Minibinder designs against a Bacteroides HTH araC/xylS-type domain-containing protein

The target was an HTH araC/xylS-type domain-containing protein from Bacteroides, possibly a single domain of it.

Target sequence: MLNDLNTNENRLDKALHYDGFSGFRDFINFHRLQYFKEQARLQKDLSVKELMFMSGFTSRSSFYRYFANVEKMSPGEYMDMLHAENK

Starting minibinder sequence: SDELEEILEEFLEDFPSPEEAPRAAKELRRALEKIVDALSANETEKLQRLLRDLARAAVAVGGRDRREVVRQLRERRRAA

Backbone model:
Amino acid sequence: MLNDLNTNENRLDKALHYDGFSGFRDFINFHRLQYFKEQARLQKDLSVKELMFMSGFTSRSSFYRYFANVEKMSPGEYMDMLHAENK
Amino acid sequence: SDELEEILEEFLEDFPSPEEAPRAAKELRRALEKIVDALSANETEKLQRLLRDLARAAVAVGGRDRREVVRQLRERRRAA
Repeated sequence: MLNDLNTNENRLDKALHYDGFSGFRDFINFHRLQYFKEQARLQKDLSVKELMFMSGFTSRSSFYRYFANVEKMSPGEYMDMLHAENK
Repeated sequence: SDELEEILEEFLEDFPSPEEAPRAAKELRRALEKIVDALSANETEKLQRLLRDLARAAVAVGGRDRREVVRQLRERRRAA
């Protein structure tokens, strides 16, 4: 019973939860989002649609919902913010 | 193990590009080997780092392939 807390599944779940992720899907989407932001800074002429595609998001609605929940703004607002910073 | 297969399935299921990337396969396999070693050693902090490195690598590899697709599509638009 207590040894089950040290199983590989338990250890993986603990590692994800320690870093604040609700599960593996959340963990993957977080890193897709970081890649989106990284590429948006490096390649200023890319559109939201192109960045979403490059980052591996397959659903526009789930991407926009996830992005807004994490960044507290829309992807378009984020791009406007970045373009303003570079002036 | 079953946990590693689940991690792979999550990454591969969400990759939109069907294009083979032998370099991508090598990078993912190496990252997975390190994760397996960390699991066997019962090292939680090392596991966390390796999971982050795996996720970053997988996303970056997919992104490089998809960026090339974007570049080609933009060139076709300009050429038309």

None of these binders was made or assayed, so every structure and effect on binding is a prediction.

Design 1 put tryptophan in place of the binder's Glu13 and came out behind the incumbent, the best design so far, in the prediction. The glutamate, on the first helix, had only grazed the target's Arg25. Losing a negative charge near that arginine may have mattered, but the mutant could not be placed confidently on the target.

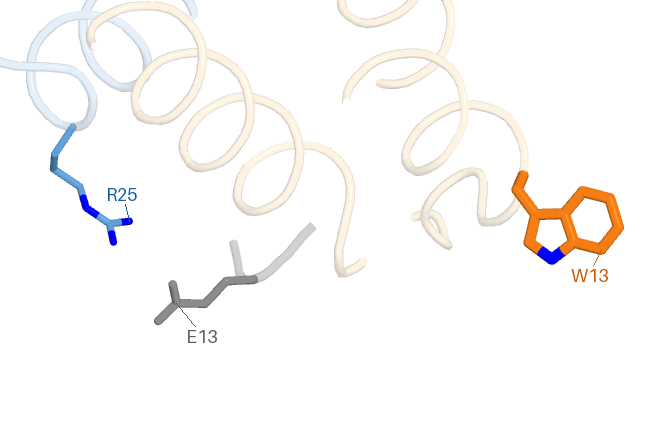
Tryptophan (orange) in place of Glu13 (gray), overlaid on the earlier pose near the target's Arg25 (blue). Here and below, any dashes link polar atoms that lie close in one sampled model; the description keeps to bonds found in a majority of the models.

Design 2, with arginine in place of Thr44 on the binder's third helix, fell behind in the prediction. The threonine had no lasting contact with the target, and the mutant had no reliable binding arrangement, so the contacts left the result unexplained.

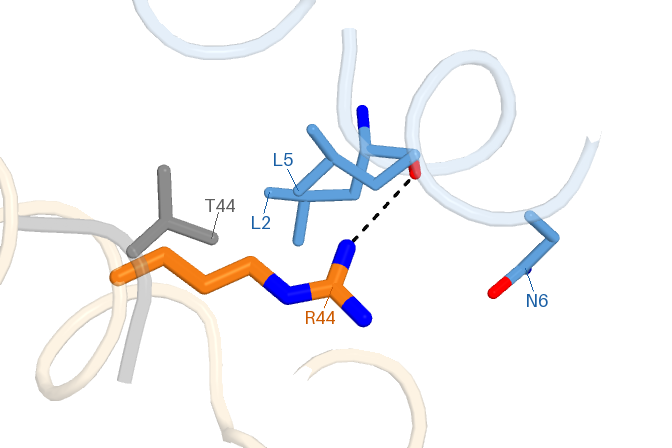
Arginine in place of Thr44, with the target's Leu2, Leu5 and Asn6.

Arginine in place of the binder's Glu43 put design 3 behind in the prediction. This loop residue had not consistently touched the target. Its neighbor Asn42 bonded to the target's Arg11, so a positive charge may have been unwelcome nearby, though the mutant's placement was too uncertain to tell.

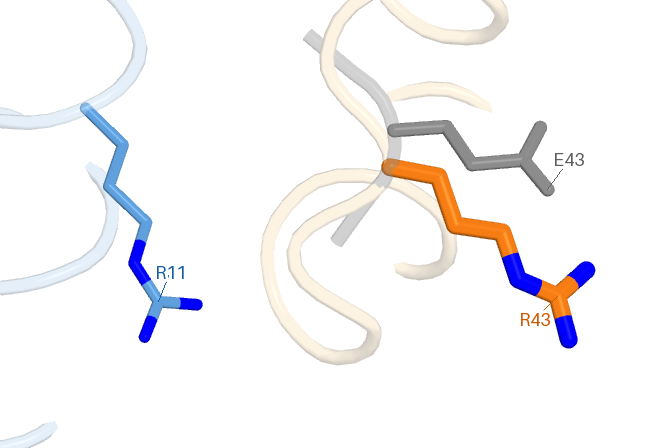
Arginine in place of Glu43, with the target's Arg11.

Design 4 had proline in place of the binder's Ala55 and was predicted to come out behind. The alanine had rested against the target's Phe27 and His31, and the mutant found no convincing fit. Proline lacks the backbone hydrogen that a helix needs for its internal bonds, so it probably distorted the third helix at a point of contact.

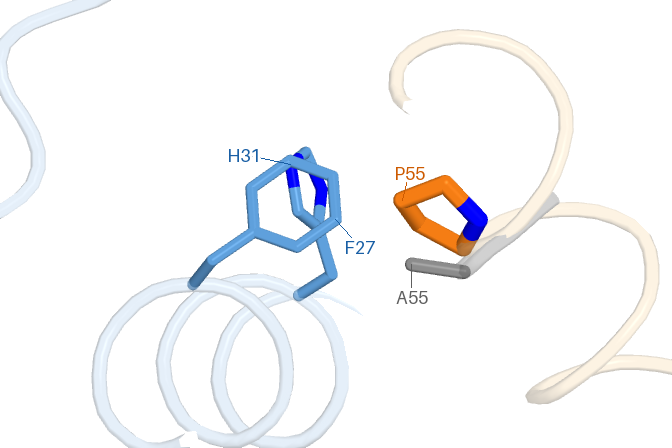
Proline in place of Ala55, with the target's Phe27 and His31.

With aspartate in place of Glu10 on the binder's first helix, design 5 came out behind in the prediction. The glutamate had formed a salt bridge with the target's Arg25, whereas the mutant's position on the target was uncertain. Aspartate keeps the charge but is one carbon shorter and less suited to helices, and either difference could have hurt.

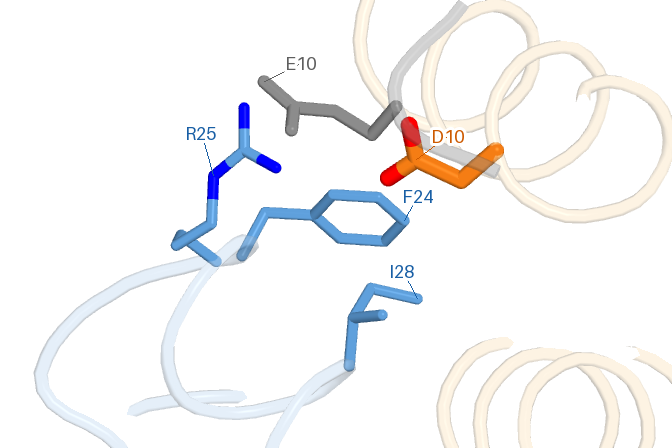
Aspartate in place of Glu10, overlaid on the earlier pose with the target's Phe24, Arg25 and Ile28.

Design 6 combined arginine in place of the binder's Glu13 with proline in place of Leu51, and the prediction put it behind. Glu13 had been at the fringe of the target's Arg25, while Leu51 had nestled against the target's Leu12 and Phe27. No dependable complex emerged. The proline could have disrupted both the third helix and that hydrophobic contact, but its effect could not be separated from the arginine's.

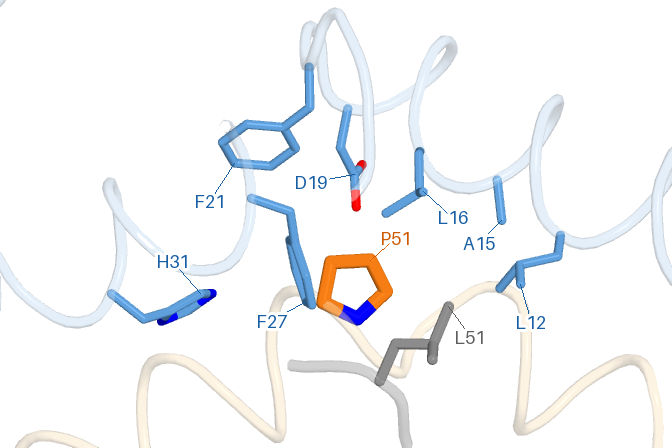
Proline in place of Leu51, overlaid on the earlier pose with target residues including Leu12 and Phe27.

Glutamate in place of Arg66, on the binder's third helix, left design 7 behind in the prediction. The arginine had hydrogen-bonded to the backbone of the target's Phe53 and lain against Phe53 and Met54. Glutamate cannot donate such a bond, which may be why the mutant had no well-defined placement.

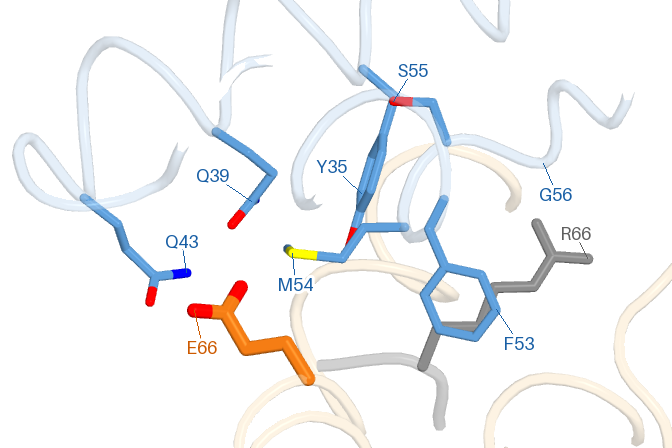
Glutamate in place of Arg66, overlaid on the earlier pose with target residues including Phe53 and Met54.

Design 8 took glycine in place of the binder's Arg66 and came out behind in the prediction. Glycine offered no side chain to bond with the target's Phe53 or cover Met54, and the modelled complex was unreliable. Since this mutation added no negative charge, the loss of arginine itself seemed to matter, though glycine may also have loosened the helix.

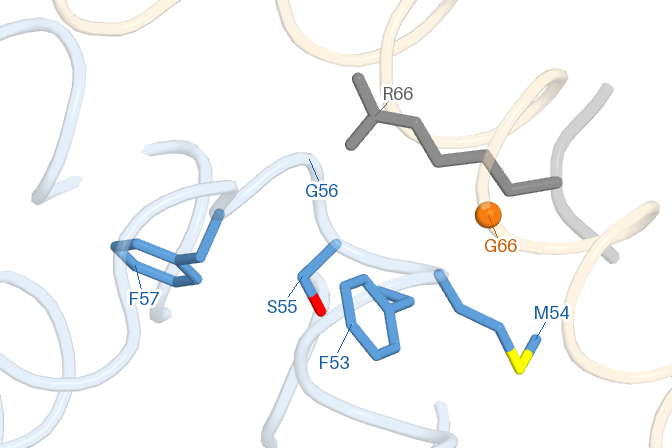
Glycine in place of Arg66, with the target's stretch from Phe53 to Phe57.

In design 9, lysine in place of the binder's Leu51 and asparagine in place of Arg74 came out behind in the prediction. Leu51 had touched the target's Leu12 and Phe27. Arg74 had formed salt bridges with the target's Asp45 and Glu50 and bonded to the Asp45 backbone. The mutant could not be positioned with confidence. Either a charge against the hydrophobic patch or a short, neutral residue opposite the acidic one could have been responsible.

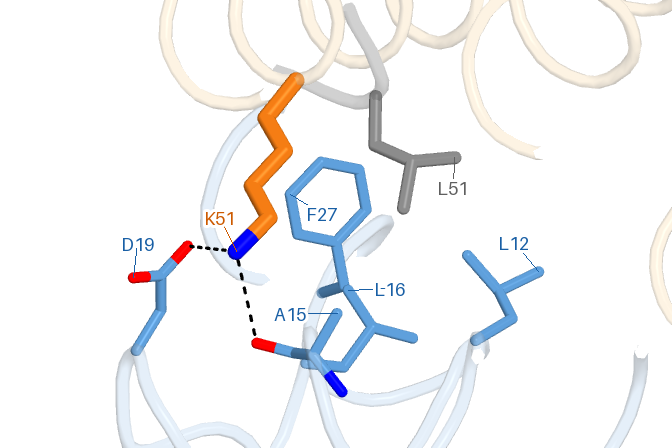
Lysine in place of Leu51, with target residues including Leu12 and Phe27.

Design 10 put valine in place of Gly62 on the binder's third helix and came out far ahead in the prediction. Both residues only brushed the target's Met54, so direct contact did not explain the gain. Replacing a flexible glycine may have steadied the helix between the contacts made by Val59 and Arg66. This design became the incumbent, and Val62 was carried forward.

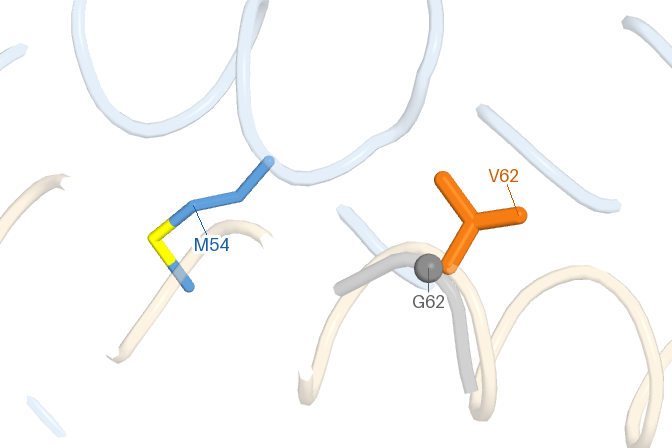
Valine in place of Gly62, with the target's Met54.

Glutamine in place of the binder's Val36, together with glutamate in place of Val59, left design 11 far behind in the prediction. Val36, on the second helix, had no persistent target contact, but Val59 had sat against the target's His31, Arg32 and Tyr35. The mutant had no trustworthy placement. Burying a charge at position 59 could have been costly, although the glutamine may have contributed too.

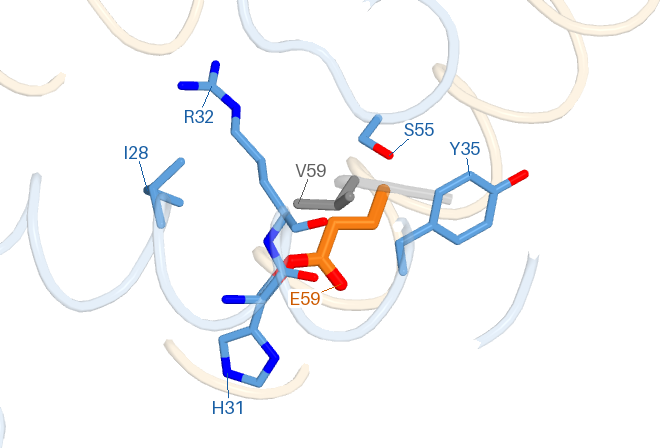
Glutamate in place of Val59, with target residues including His31, Arg32 and Tyr35.

Design 12, with glycine in place of the binder's Ser1 and methionine in place of Asp14, came out about level in the prediction. Neither original residue had a stable target contact in the incumbent. Gly1 skimmed the target's Leu5 and Glu9, and Met14 settled against its Ile28, while the binder's Ser40 lost a backbone hydrogen bond to the target's Arg11. Gains and losses may have cancelled, and the incumbent stayed.

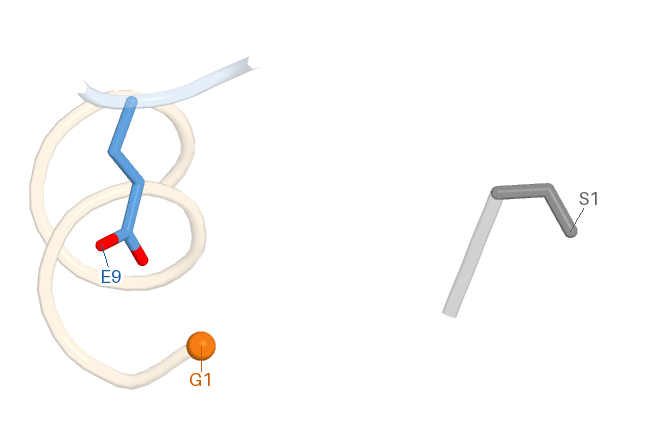
Glycine in place of Ser1 near the target's Glu9, with the old binder overlaid on the new pose.

The prediction put design 13, with glutamate in place of the binder's Gln48, behind the incumbent. The glutamine, on the third helix, had hydrogen-bonded to the backbone of the target's Ala15 and touched Ala15 and Asp19. Glutamate lost that bond and brought a like charge close to Asp19, both plausible costs. The binder's Ser40, Thr44 and Leu47 also lost contacts. A new salt bridge from its Asp14 to the target's Arg32 and a bond from its Asn42 to the target's Arg11 apparently did not compensate.

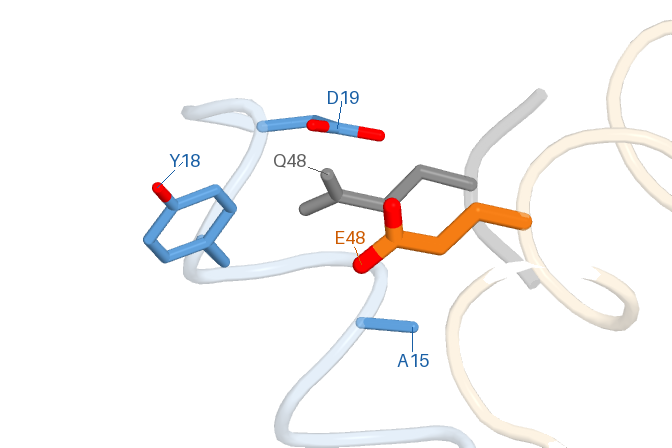
Glutamate in place of Gln48, with the target's Ala15, Tyr18 and Asp19.

Design 14 paired arginine in place of the binder's Glu3 with tyrosine in place of Leu51, and fell far behind in the prediction. Arg3 removed a like-charge pairing with the target's Glu9 but made no lasting contact. Tyr51 still touched the target's Leu12 and Phe27 and also reached Leu16. However, the binder shifted: its Ile7 left the target's Phe24, its Phe11 left Ile28, and its Gln48 lost the bond to Ala15. The larger ring may have displaced the binder, though neither mutation was tried alone.

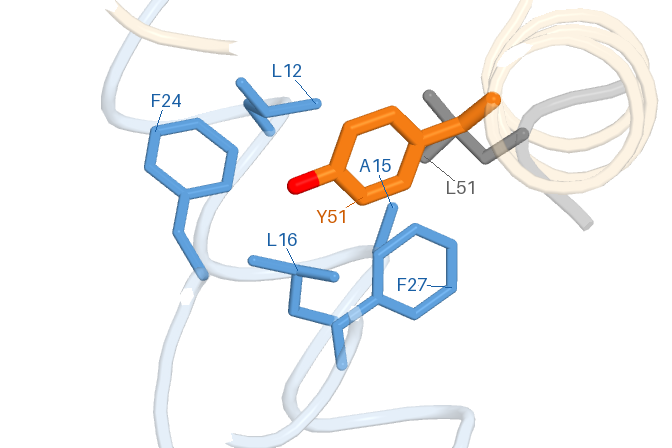
Tyrosine in place of Leu51, with target residues including Leu12, Leu16 and Phe27.

With phenylalanine in place of the binder's Gln48, design 15 came out behind in the prediction. The ring made only glancing contact with the target's Ala15, giving up the hydrogen bond there and the contact with Asp19. The binder's Ser40 and Thr44 also lost their hold on the target's Arg11 and Tyr18, respectively. Neither phenylalanine nor glutamate has a side-chain hydrogen bond donor, which suggested that glutamine's amide was the useful feature.

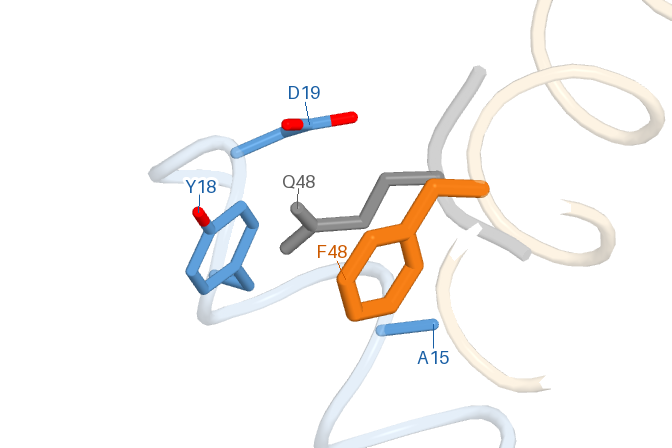
Phenylalanine in place of Gln48, with the target's Ala15, Tyr18 and Asp19.

Design 16 used lysine in place of the binder's Arg66 and was predicted to come out behind. Lysine kept the charge and still lay against the target's Phe53 and Met54, but lacked the hydrogen bond to the Phe53 backbone. Elsewhere, a bond to the target's Arg11 was gained by the binder's Asn42 and lost by its Ser40. Together with the glutamate and glycine results, this pointed to the reach and bonding geometry of arginine's guanidinium group.

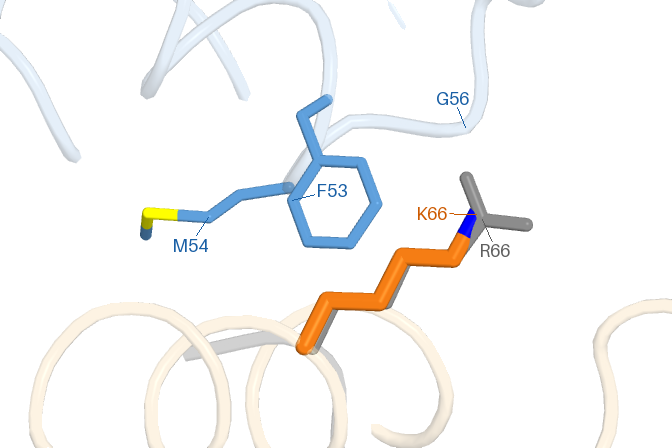
Lysine in place of Arg66, with the target's Phe53, Met54 and Gly56.

Glutamine in place of the binder's Arg52 and tyrosine in place of Gly63 put design 17 far behind in the prediction. Arg52 had formed a salt bridge with the target's Asp19 and leaned on His31, while Gly63 had lightly touched the target's Tyr35 and Met54. The mutant's binding arrangement was unresolved. The missing charge, crowding by the new ring, or both could have accounted for this.

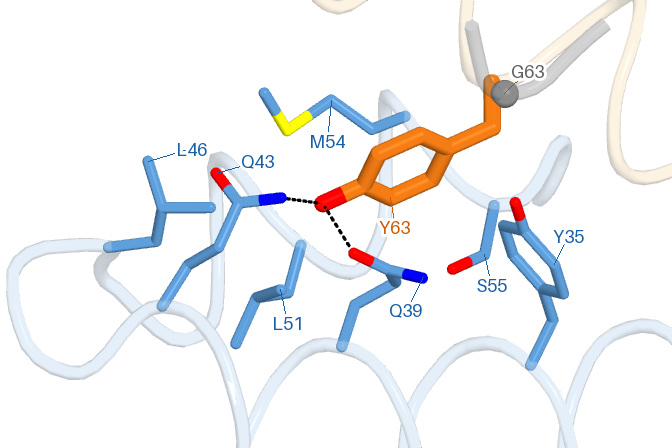
Tyrosine in place of Gly63, with target residues including Tyr35 and Met54.

Design 18 had glutamine in place of the binder's Ser40 and arginine in place of Thr44, and came out ahead in the prediction. Gln40, on the second helix, kept serine's backbone hydrogen bond to the target's Arg11. Arg44 lay against the target's Ala15 and Tyr18, as threonine had in the incumbent, and the binder's Arg52 lost contact with the target's His31. These contacts did not explain the gain. Arg44 alone had come out behind in design 2, so its effect may have depended on Val62 or Gln40, or the glutamine may have supplied the benefit. Both mutations were kept.

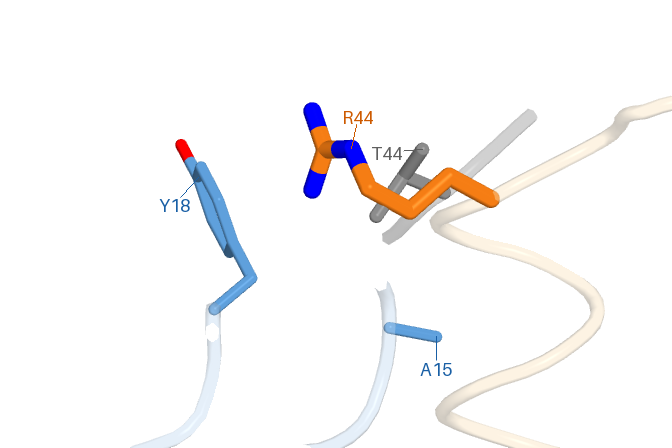
Arginine in place of Thr44, with the target's Ala15 and Tyr18.

Design 18 was the best overall. Carrying Gln40, Arg44 and Val62, it came out far ahead of the starting design in the prediction, with a confidently modelled interface.

Final minibinder sequence: SDELEEILEEFLEDFPSPEEAPRAAKELRRALEKIVDALQANEREKLQRLLRDLARAAVAVVGRDRREVVRQLRERRRAA

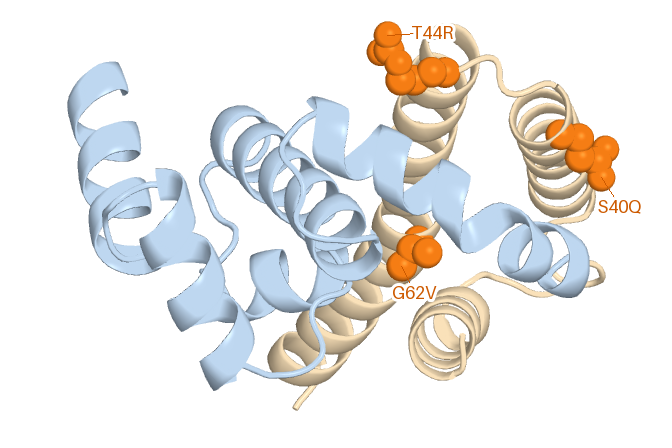
The final complex, with the target pale blue, the binder pale orange and the side chains that differ from the start as orange spheres.

The predictions favored a binder whose third helix laid small or medium hydrophobic side chains along the target: Leu51 against the target's Leu12 and Phe27, Ala55 against Phe27 and His31, and Val59 against His31, Arg32 and Tyr35. In the final model, the binder's Leu4, Ile7 and Leu8 also covered the target's Phe24, and its Val69 and Val70 covered Phe53. Valine was strongly preferred to glycine at binder position 62, despite making little contact.

Among polar contacts, single mutations supported arginine at binder position 66 and glutamine at 48, each bonding to the target's backbone, and glutamate at 10, opposite the target's Arg25. The binder's Arg52 and Arg74 met the target's acidic Asp19 and Asp45/Glu50, respectively, but were only changed alongside other residues. Gln40 and Arg44 were favored as a pair, with Val62 present.

The predictions argued against proline in the third helix, an acidic residue facing the target's Asp19, and even conservative replacements that shortened Glu10 or removed Arg66's hydrogen bond. Charge at binder positions 51 and 59 and aromatic bulk at 51 and 63 also looked worth avoiding, though that evidence came only from paired mutations.